# Substitutions in a minibinder against a Streptomyces lipocalin-family protein

The target was a protein of the lipocalin/fatty-acid binding family from the Streptomyces griseus group. Its site combined a helix with nearby loop and strand segments, mixing nonpolar and acidic side chains.

Target sequence: MSSLAGKYELLSDPADRAWDDFLIAVGVSDAHREALMMVKPTVEITVADGTWTLKILSELADQESVFTLGEKVTTRLDGANPDGGTSVFTQPADNKLVESFTVGGIQGQVTRDFSADGLTTTFAGGGQVAVRKYKRV

Starting binder sequence: QRRRELTEAERREAIRVFEPLMGRALARAERRGSATEQERRIFRFVLREARRAGGRSDDAEELERIFRGDPIEGMRELYRLYRELRRR

Structure prediction before any mutation:
Amino acid sequence: MSSLAGKYELLSDPADRAWDDFLIAVGVSDAHREALMMVKPTVEITVADGTWTLKILSELADQESVFTLGEKVTTRLDGANPDGGTSVFTQPADNKLVESFTVGGIQGQVTRDFSADGLTTTFAGGGQVAVRKYKRV
Amino acid sequence: QRRRELTEAERREAIRVFEPLMGRALARAERRGSATEQERRIFRFVLREARRAGGRSDDAEELERIFRGDPIEGMRELYRLYRELRRR
Repeated sequence: MSSLAGKYELLSDPADRAWDDFLIAVGVSDAHREALMMVKPTVEITVADGTWTLKILSELADQESVFTLGEKVTTRLDGANPDGGTSVFTQPADNKLVESFTVGGIQGQVTRDFSADGLTTTFAGGGQVAVRKYKRV
Repeated sequence: QRRRELTEAERREAIRVFEPLMGRALARAERRGSATEQERRIFRFVLREARRAGGRSDDAEELERIFRGDPIEGMRELYRLYRELRRR
């Protein structure tokens, strides 16, 4: 039996071109994009009484989102932190968490698919799609 | 190679982003007693970009030599120099 709570380490190349193209599309500054391409974040998830904590831990920063499903929260996008972003999380399946975001008039989605072995995060927005895979540790 | 035409605003933004990144990476490496590949990559990137922006090659060669011999000492020295840029 798998639990969504856990610790996940990035397997994907942080300098992946699709990731960088996505960051450009959502308005992340050149300096911030360069920094993001050099770090491999760890994602930590806890869920208690309907409250989710999603932590992004890296050399760049330690950040967290604390939310209930349907609540508006600040957009983080694995540490990209686009200016003025708002996200809403939903859970359409037991092993799937969807984050719908709006950043400066751009609408997009982050789909998190969980398995016993890891987490696949798909970022879509601004005409770009990027996939980042993590292993469960 | 990268061109050197940064505006003052672009330079400040780069310092604002990279200075804390370097500081956090160095602190983690010091606590552990060793630098990870990711931590070393951050500092090598900063050094490479400083050379492309017209930095003095003697200073860059010295930092590279220190970094190869003792990565944490190289990280400390580069971080110290980078923080002085903030004061300008």

The site spanned target residues from Ser29 to Val39 and from Ser58 to Asp62, and the 88-residue binder faced it with its first two helices. All structures, and all verdicts on whether binding rose, fell or held, were computed rather than measured. Each design was made from the baseline, the best sequence so far, and replaced it only by coming out ahead.

## Design 1: glutamate in place of Val17

Glutamate replaced Val17, a residue of the binder's first helix that rested against target Ala31 and His32. The substitution was predicted to impair binding and was dropped. No reliable pose emerged, possibly because a charged group is costly to bury against alanine.

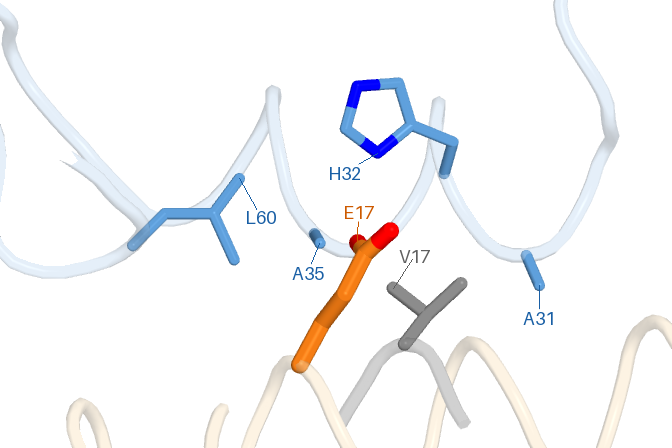
Glutamate (orange) in place of Val17 (gray), with target Ala31, His32, Ala35 and Leu60 in blue. Dashes in these pictures mark polar contacts in a single prediction; some don't hold up in repeat predictions, and the text doesn't count them.

## Design 2: glutamine in place of Pro20

Binder Pro20, in the first helix, had no consistent target contact before it became glutamine. This design came out far ahead in the prediction and became the baseline. Gln20 hydrogen-bonded to the backbone of target Leu60, as binder Arg24 now also did. Those bonds may have helped, as may the removal of a proline, which tends to distort helices.

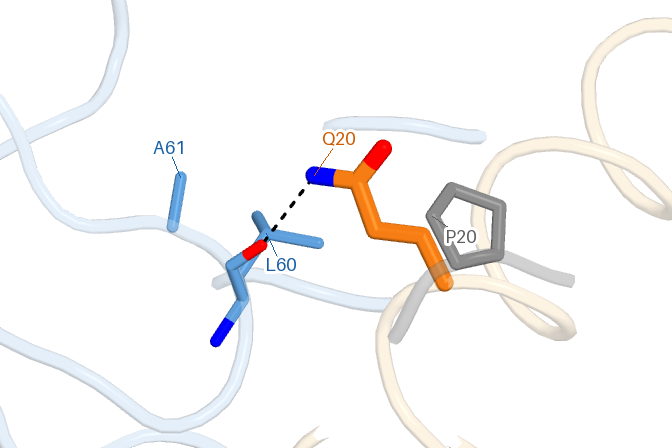
Glutamine in place of Pro20, with target Leu60 and Ala61.

## Design 3: glutamine in place of Phe18, arginine in place of Gln38

Binder Phe18, changed to glutamine, had lain against target Glu34, Ala35 and Met38. Gln38 of the second helix, changed to arginine, had hydrogen-bonded to the backbone of target Met38 and touched that residue and Lys40. Together the substitutions were predicted to impair binding greatly, and neither was kept. The complex could not be modelled with confidence. Lost nonpolar packing or arginine's bulk and charge could have been responsible.

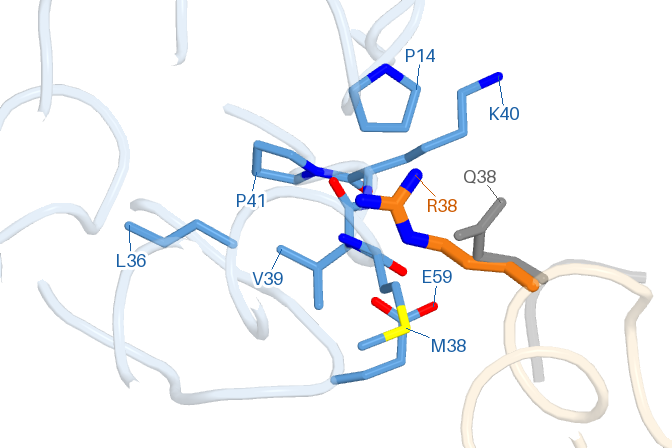
Arginine in place of Gln38, laid onto the earlier pose, with target Met38, Val39, Lys40 and Glu59.

## Design 4: valine in place of Ala14, lysine in place of Arg24

In the first helix, valine replaced Ala14, which grazed target Ala31, and lysine replaced Arg24. That arginine had hydrogen-bonded to the target backbone at Ser58, Glu59 and Leu60, packed along Glu59 to Ala61, and formed a salt bridge with Asp62. The design fell far behind in the prediction and was discarded, yielding no dependable pose. Lysine keeps the charge but probably could not reproduce arginine's hydrogen bonds, although crowding by valine was also possible.

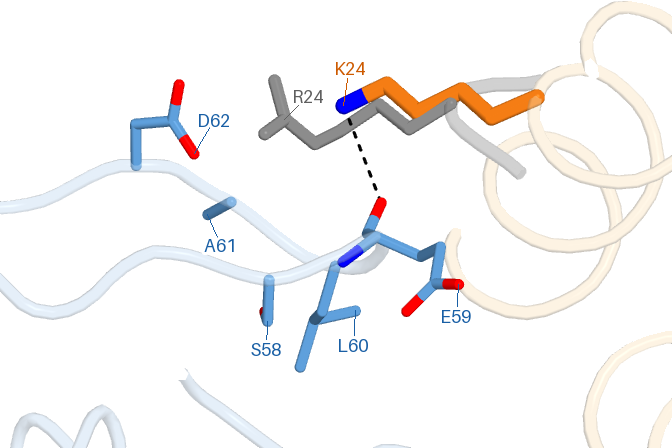
Lysine in place of Arg24, with target Ser58 through Asp62.

## Design 5: lysine in place of Glu49

Lysine reversed the charge of Glu49, a second-helix residue with no lasting target contact. The substitution was predicted to improve binding greatly and joined Gln20 in the baseline. Lys49 formed a salt bridge with target Glu34, suggesting that a positive charge suited this acidic part of the site.

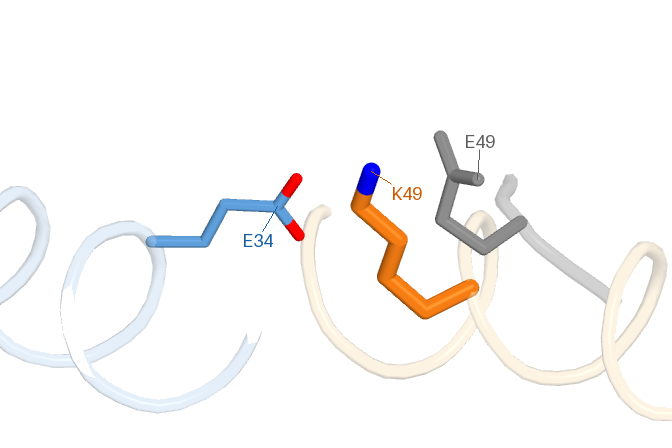
Lysine in place of Glu49, with target Glu34 and the old binder laid onto the new pose.

## Design 6: asparagine in place of Gln38, alanine in place of Lys49

Binder Gln38, bonded to the backbone of target Met38, was shortened to asparagine, while Lys49, paired with target Glu34, became alanine. The prediction put this design behind, so the baseline stood. Asn38 kept the backbone bond, touched target Lys40 and hydrogen-bonded to Glu59, but Ala49 had no stable partner. The missing salt bridge was a plausible cause, though the substitutions were not separated.

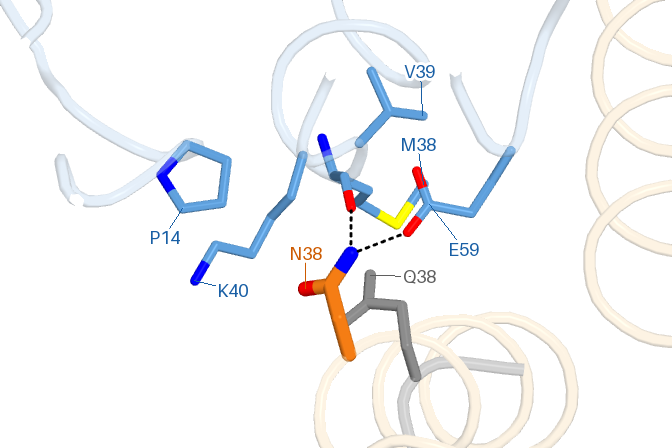
Asparagine in place of Gln38, with target Met38, Lys40 and Glu59.

## Design 7: aspartate in place of Gln20

Aspartate replaced binder Gln20, which hydrogen-bonded to the backbone of target Leu60. A large impairment of binding was predicted, and glutamine stayed. Asp20 only brushed target Glu59, and binder Arg24 also lost its bond to Leu60. Aspartate is shorter and normally cannot donate a side-chain hydrogen bond, and its charge probably suited this acidic stretch poorly.

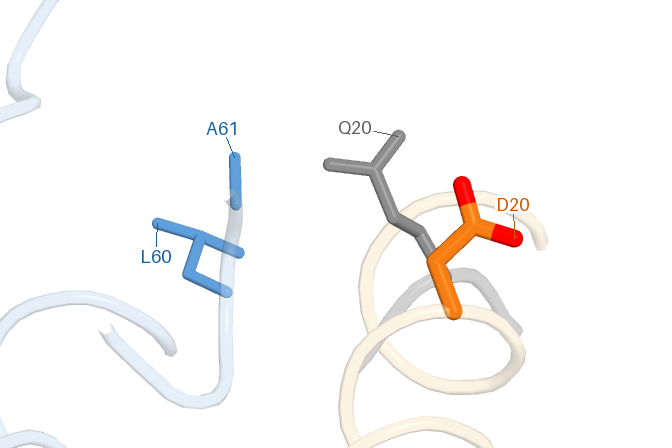
Aspartate in place of Gln20, with target Leu60 and Ala61.

## Design 8: serine in place of Gln1

Serine replaced Gln1, at the binder's amino terminus, which made no regular target contact. The design came out about level in the prediction and was not adopted. Serine found no partner either, which likely explained the indifference.

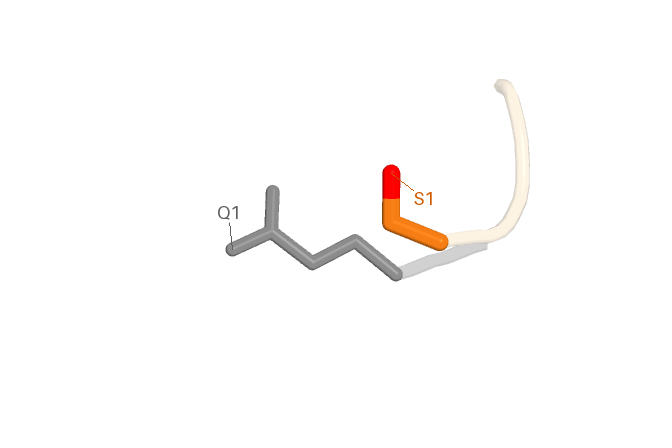
Serine in place of Gln1, with no target residue near enough to draw.

## Design 9: phenylalanine in place of Leu21, isoleucine in place of Ala25

In the first helix, Leu21, nestled against target Ala35, Glu59 and Leu60, became phenylalanine, and Ala25, just reaching target Glu59, became isoleucine. The pair was predicted to improve binding, and both were carried forward.

Phe21 kept leucine's contacts and added target Met38 and Val39, whereas Ile25 still only skimmed Glu59. Binder Phe45 gained contact with target Ala35, while binder Gln20 and Arg24 lost their bonds to the Leu60 backbone. Fuller nonpolar packing seemed to outweigh those losses, but neither substitution was tested alone.

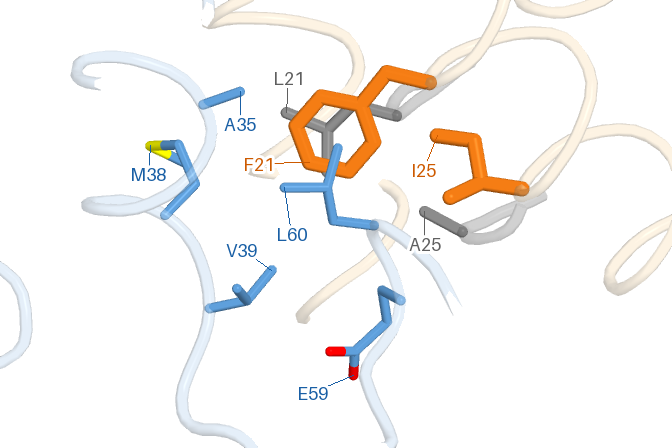
Phenylalanine in place of Leu21 and isoleucine in place of Ala25, with target Ala35, Met38, Val39, Glu59 and Leu60.

## Design 10: leucine in place of Phe21, glutamate in place of Lys49

Binder Phe21, lying among target Ala35, Met38, Val39, Glu59 and Leu60, reverted to leucine, and Lys49, bridged to target Glu34, reverted to glutamate. This design came out behind in the prediction and was set aside. Leu21 no longer reached Met38 or Val39, and Glu49 sat near the similarly charged Glu34. Either effect could have contributed, and the return of the Leu60 backbone bonds apparently did not compensate.

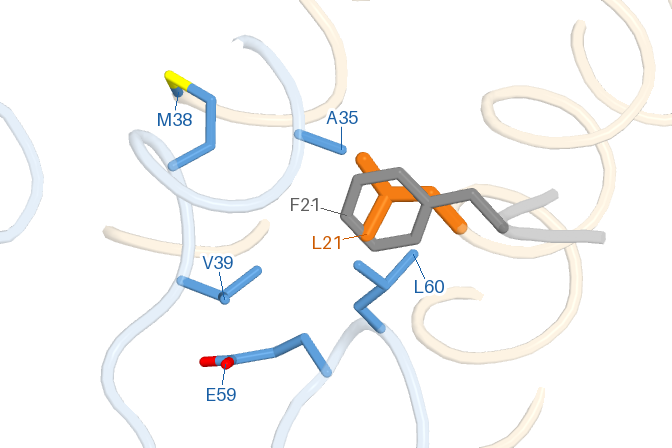
Leucine in place of Phe21, with target Ala35, Met38, Val39, Glu59 and Leu60.

## Design 11: isoleucine in place of Ala14, glutamine in place of Ile42

Isoleucine replaced binder Ala14, in faint contact with target Ala31, and glutamine replaced Ile42, which leaned from the second helix onto target Glu59. The prediction placed the pair far behind, and both were dropped. With no trustworthy pose, crowding at position 14 could not be distinguished from lost nonpolar packing at position 42.

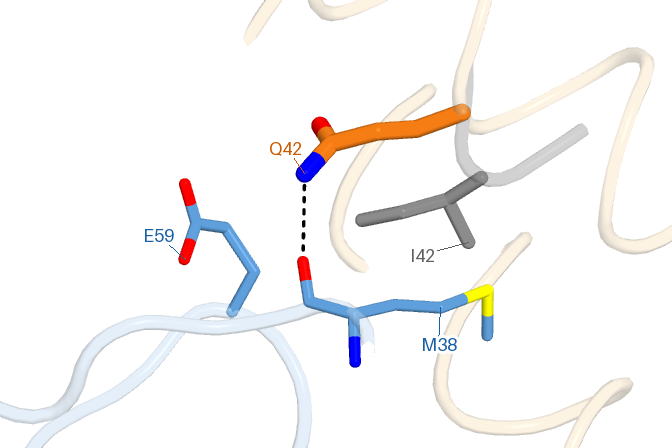
Glutamine in place of Ile42, with target Met38 and Glu59.

## Design 12: proline in place of Arg2

Arg2, in the binder's opening loop and without a persistent target contact, became proline. Predicted binding was essentially unchanged, and the baseline was retained. Pro2 also stayed out of the interface, and a terminal loop presumably accommodated its rigid ring easily.

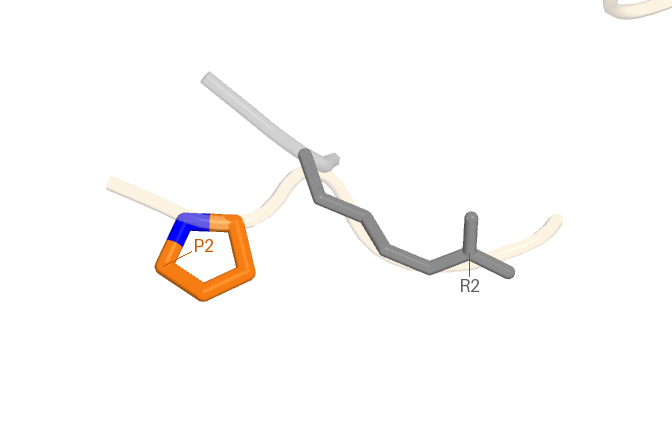
Proline in place of Arg2, with no target residue near enough to draw.

## Design 13: histidine in place of Tyr79

Histidine replaced Tyr79, a residue of the binder's fourth helix with no sustained target contact. The substitution was predicted to impair binding and was rejected. His79 likewise lacked a target partner, so the contacts did not explain the result. An effect on the binder's own fold was one possibility.

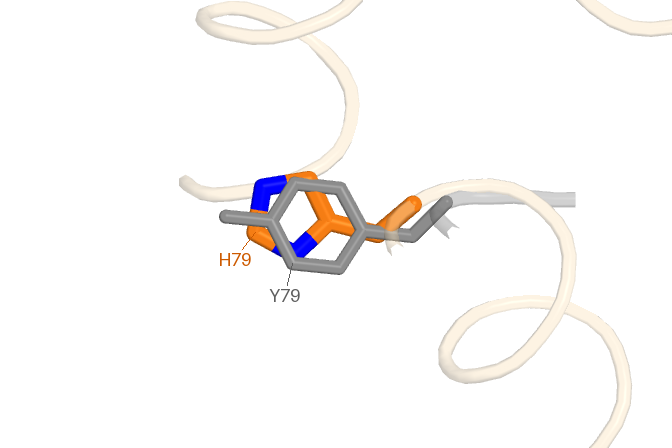
Histidine in place of Tyr79, with no target residue near enough to draw.

## Design 14: histidine in place of Gln38

Binder Gln38, which bonded to the backbone of target Met38 and now touched Glu59, became histidine. The design trailed the baseline in the prediction and was not kept. His38 preserved the bond but not the Glu59 contact, and binder Ile42 and Phe45 lost contact with target Glu59 and Ala35, respectively. The stiffer ring may have disturbed the surrounding fit.

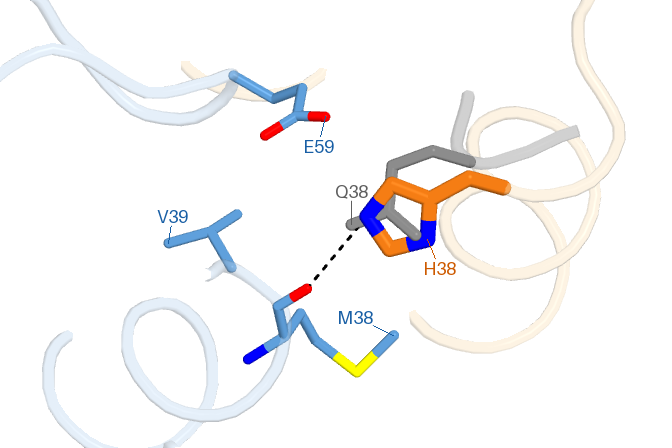
Histidine in place of Gln38, with target Met38, Val39 and Glu59.

## Design 15: tyrosine in place of Phe45

Tyrosine added a hydroxyl to Phe45, whose ring extended from the second helix over target Glu34, Ala35 and Met38. Binding was predicted to be impaired, so phenylalanine remained. Tyr45 hydrogen-bonded to Glu34 but lost contact with Ala35. The new bond perhaps did not repay the poorer packing and the cost of stripping water from polar groups.

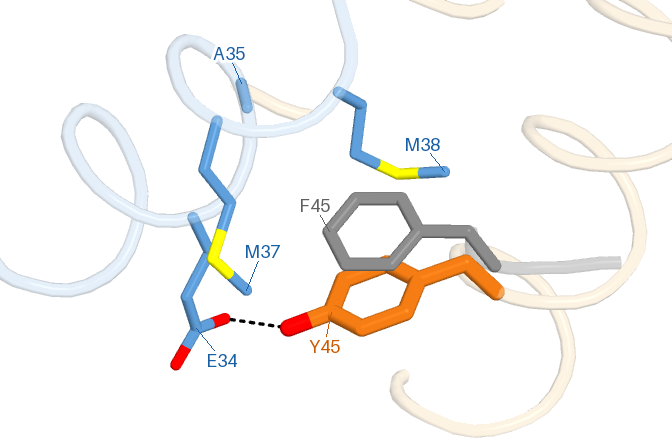
Tyrosine in place of Phe45, with target Glu34, Ala35, Met37 and Met38.

## Design 16: arginine in place of Ile42

Arginine replaced binder Ile42, which lay against target Glu59. The design came out far behind in the prediction and was discarded. No convincing pose was obtained, despite the opposite charge nearby. Consistent with the earlier pair containing Gln42, this suggested that the position needed a compact nonpolar side chain.

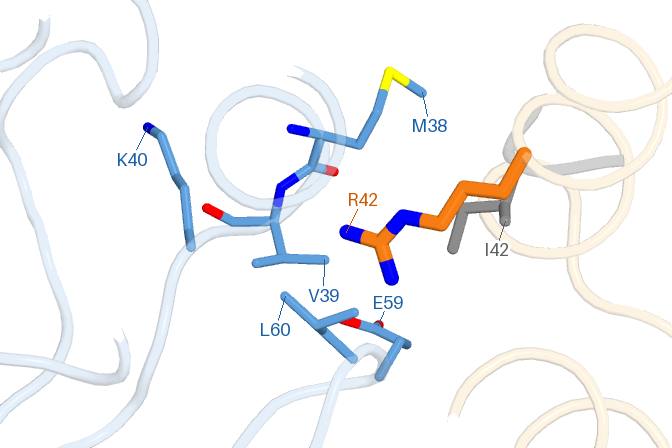
Arginine in place of Ile42, laid onto the earlier pose, with target Met38, Val39, Lys40, Glu59 and Leu60.

## Design 17: isoleucine in place of Val17

Binder Val17, touching target Ala31 and His32, was enlarged to isoleucine. The prediction showed little difference, and valine was retained. Ile17 touched only His32, while binder Gln20 regained its bond to target Leu60. Unlike glutamate, isoleucine preserved the position's nonpolar character, which was probably why it was tolerated.

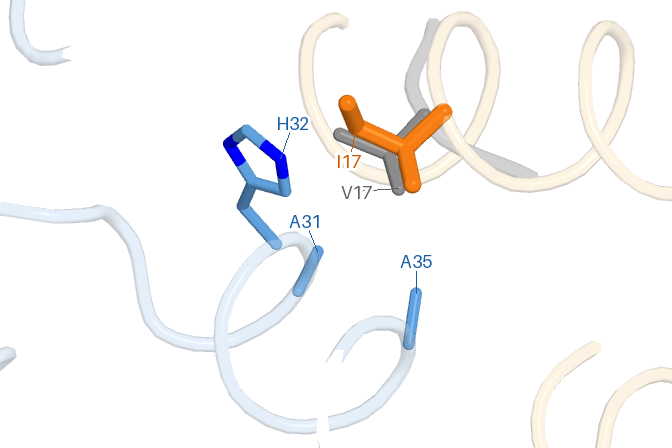
Isoleucine in place of Val17, with target Ala31, His32 and Ala35.

## The resulting binder and the target's preferences

Design 9 was the best overall and came out far ahead of the start in the prediction, with a confidently modelled interface. It carried glutamine in place of Pro20, phenylalanine in place of Leu21, isoleucine in place of Ala25 and lysine in place of Glu49.

Final binder sequence: QRRRELTEAERREAIRVFEQFMGRILARAERRGSATEQERRIFRFVLRKARRAGGRSDDAEELERIFRGDPIEGMRELYRLYRELRRR

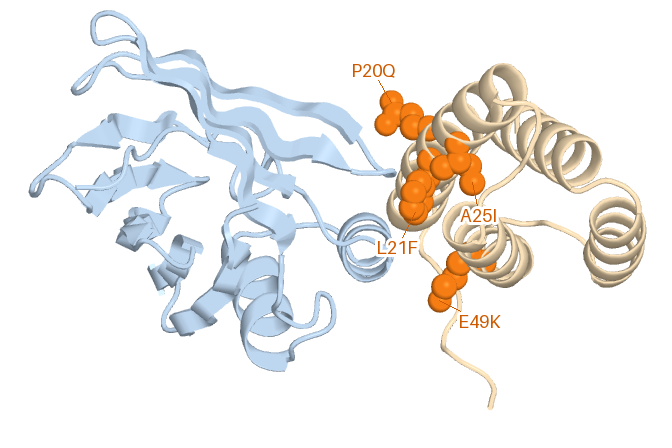
The final complex, with the target pale blue, the binder pale orange and side chains that differ from the start as orange spheres.

The predictions favored a nonpolar center. Binder Phe21, introduced together with Ile25, spanned target Ala35, Met38, Val39, Glu59 and Leu60. Around it, binder Phe45 and Phe18 covered the target helix, Ile42 met target Glu59, and either valine or isoleucine served at position 17.

At the margins, they favored binder Lys49 opposite target Glu34, Arg24 reaching target Asp62 and the nearby backbone, and Gln38 bonded to the backbone of target Met38. Glutamine was preferred to proline or aspartate at binder position 20, although its hydrogen bond was absent from the final model. The evidence for Phe18, Arg24 and a small residue at position 14 was less direct, because these were changed only in pairs.

The binder substitutions to avoid, according to the predictions, were acidic residues at positions 17, 20 and 49, histidine at 38 or 79, tyrosine at 45, and arginine, or probably any long polar side chain, at 42.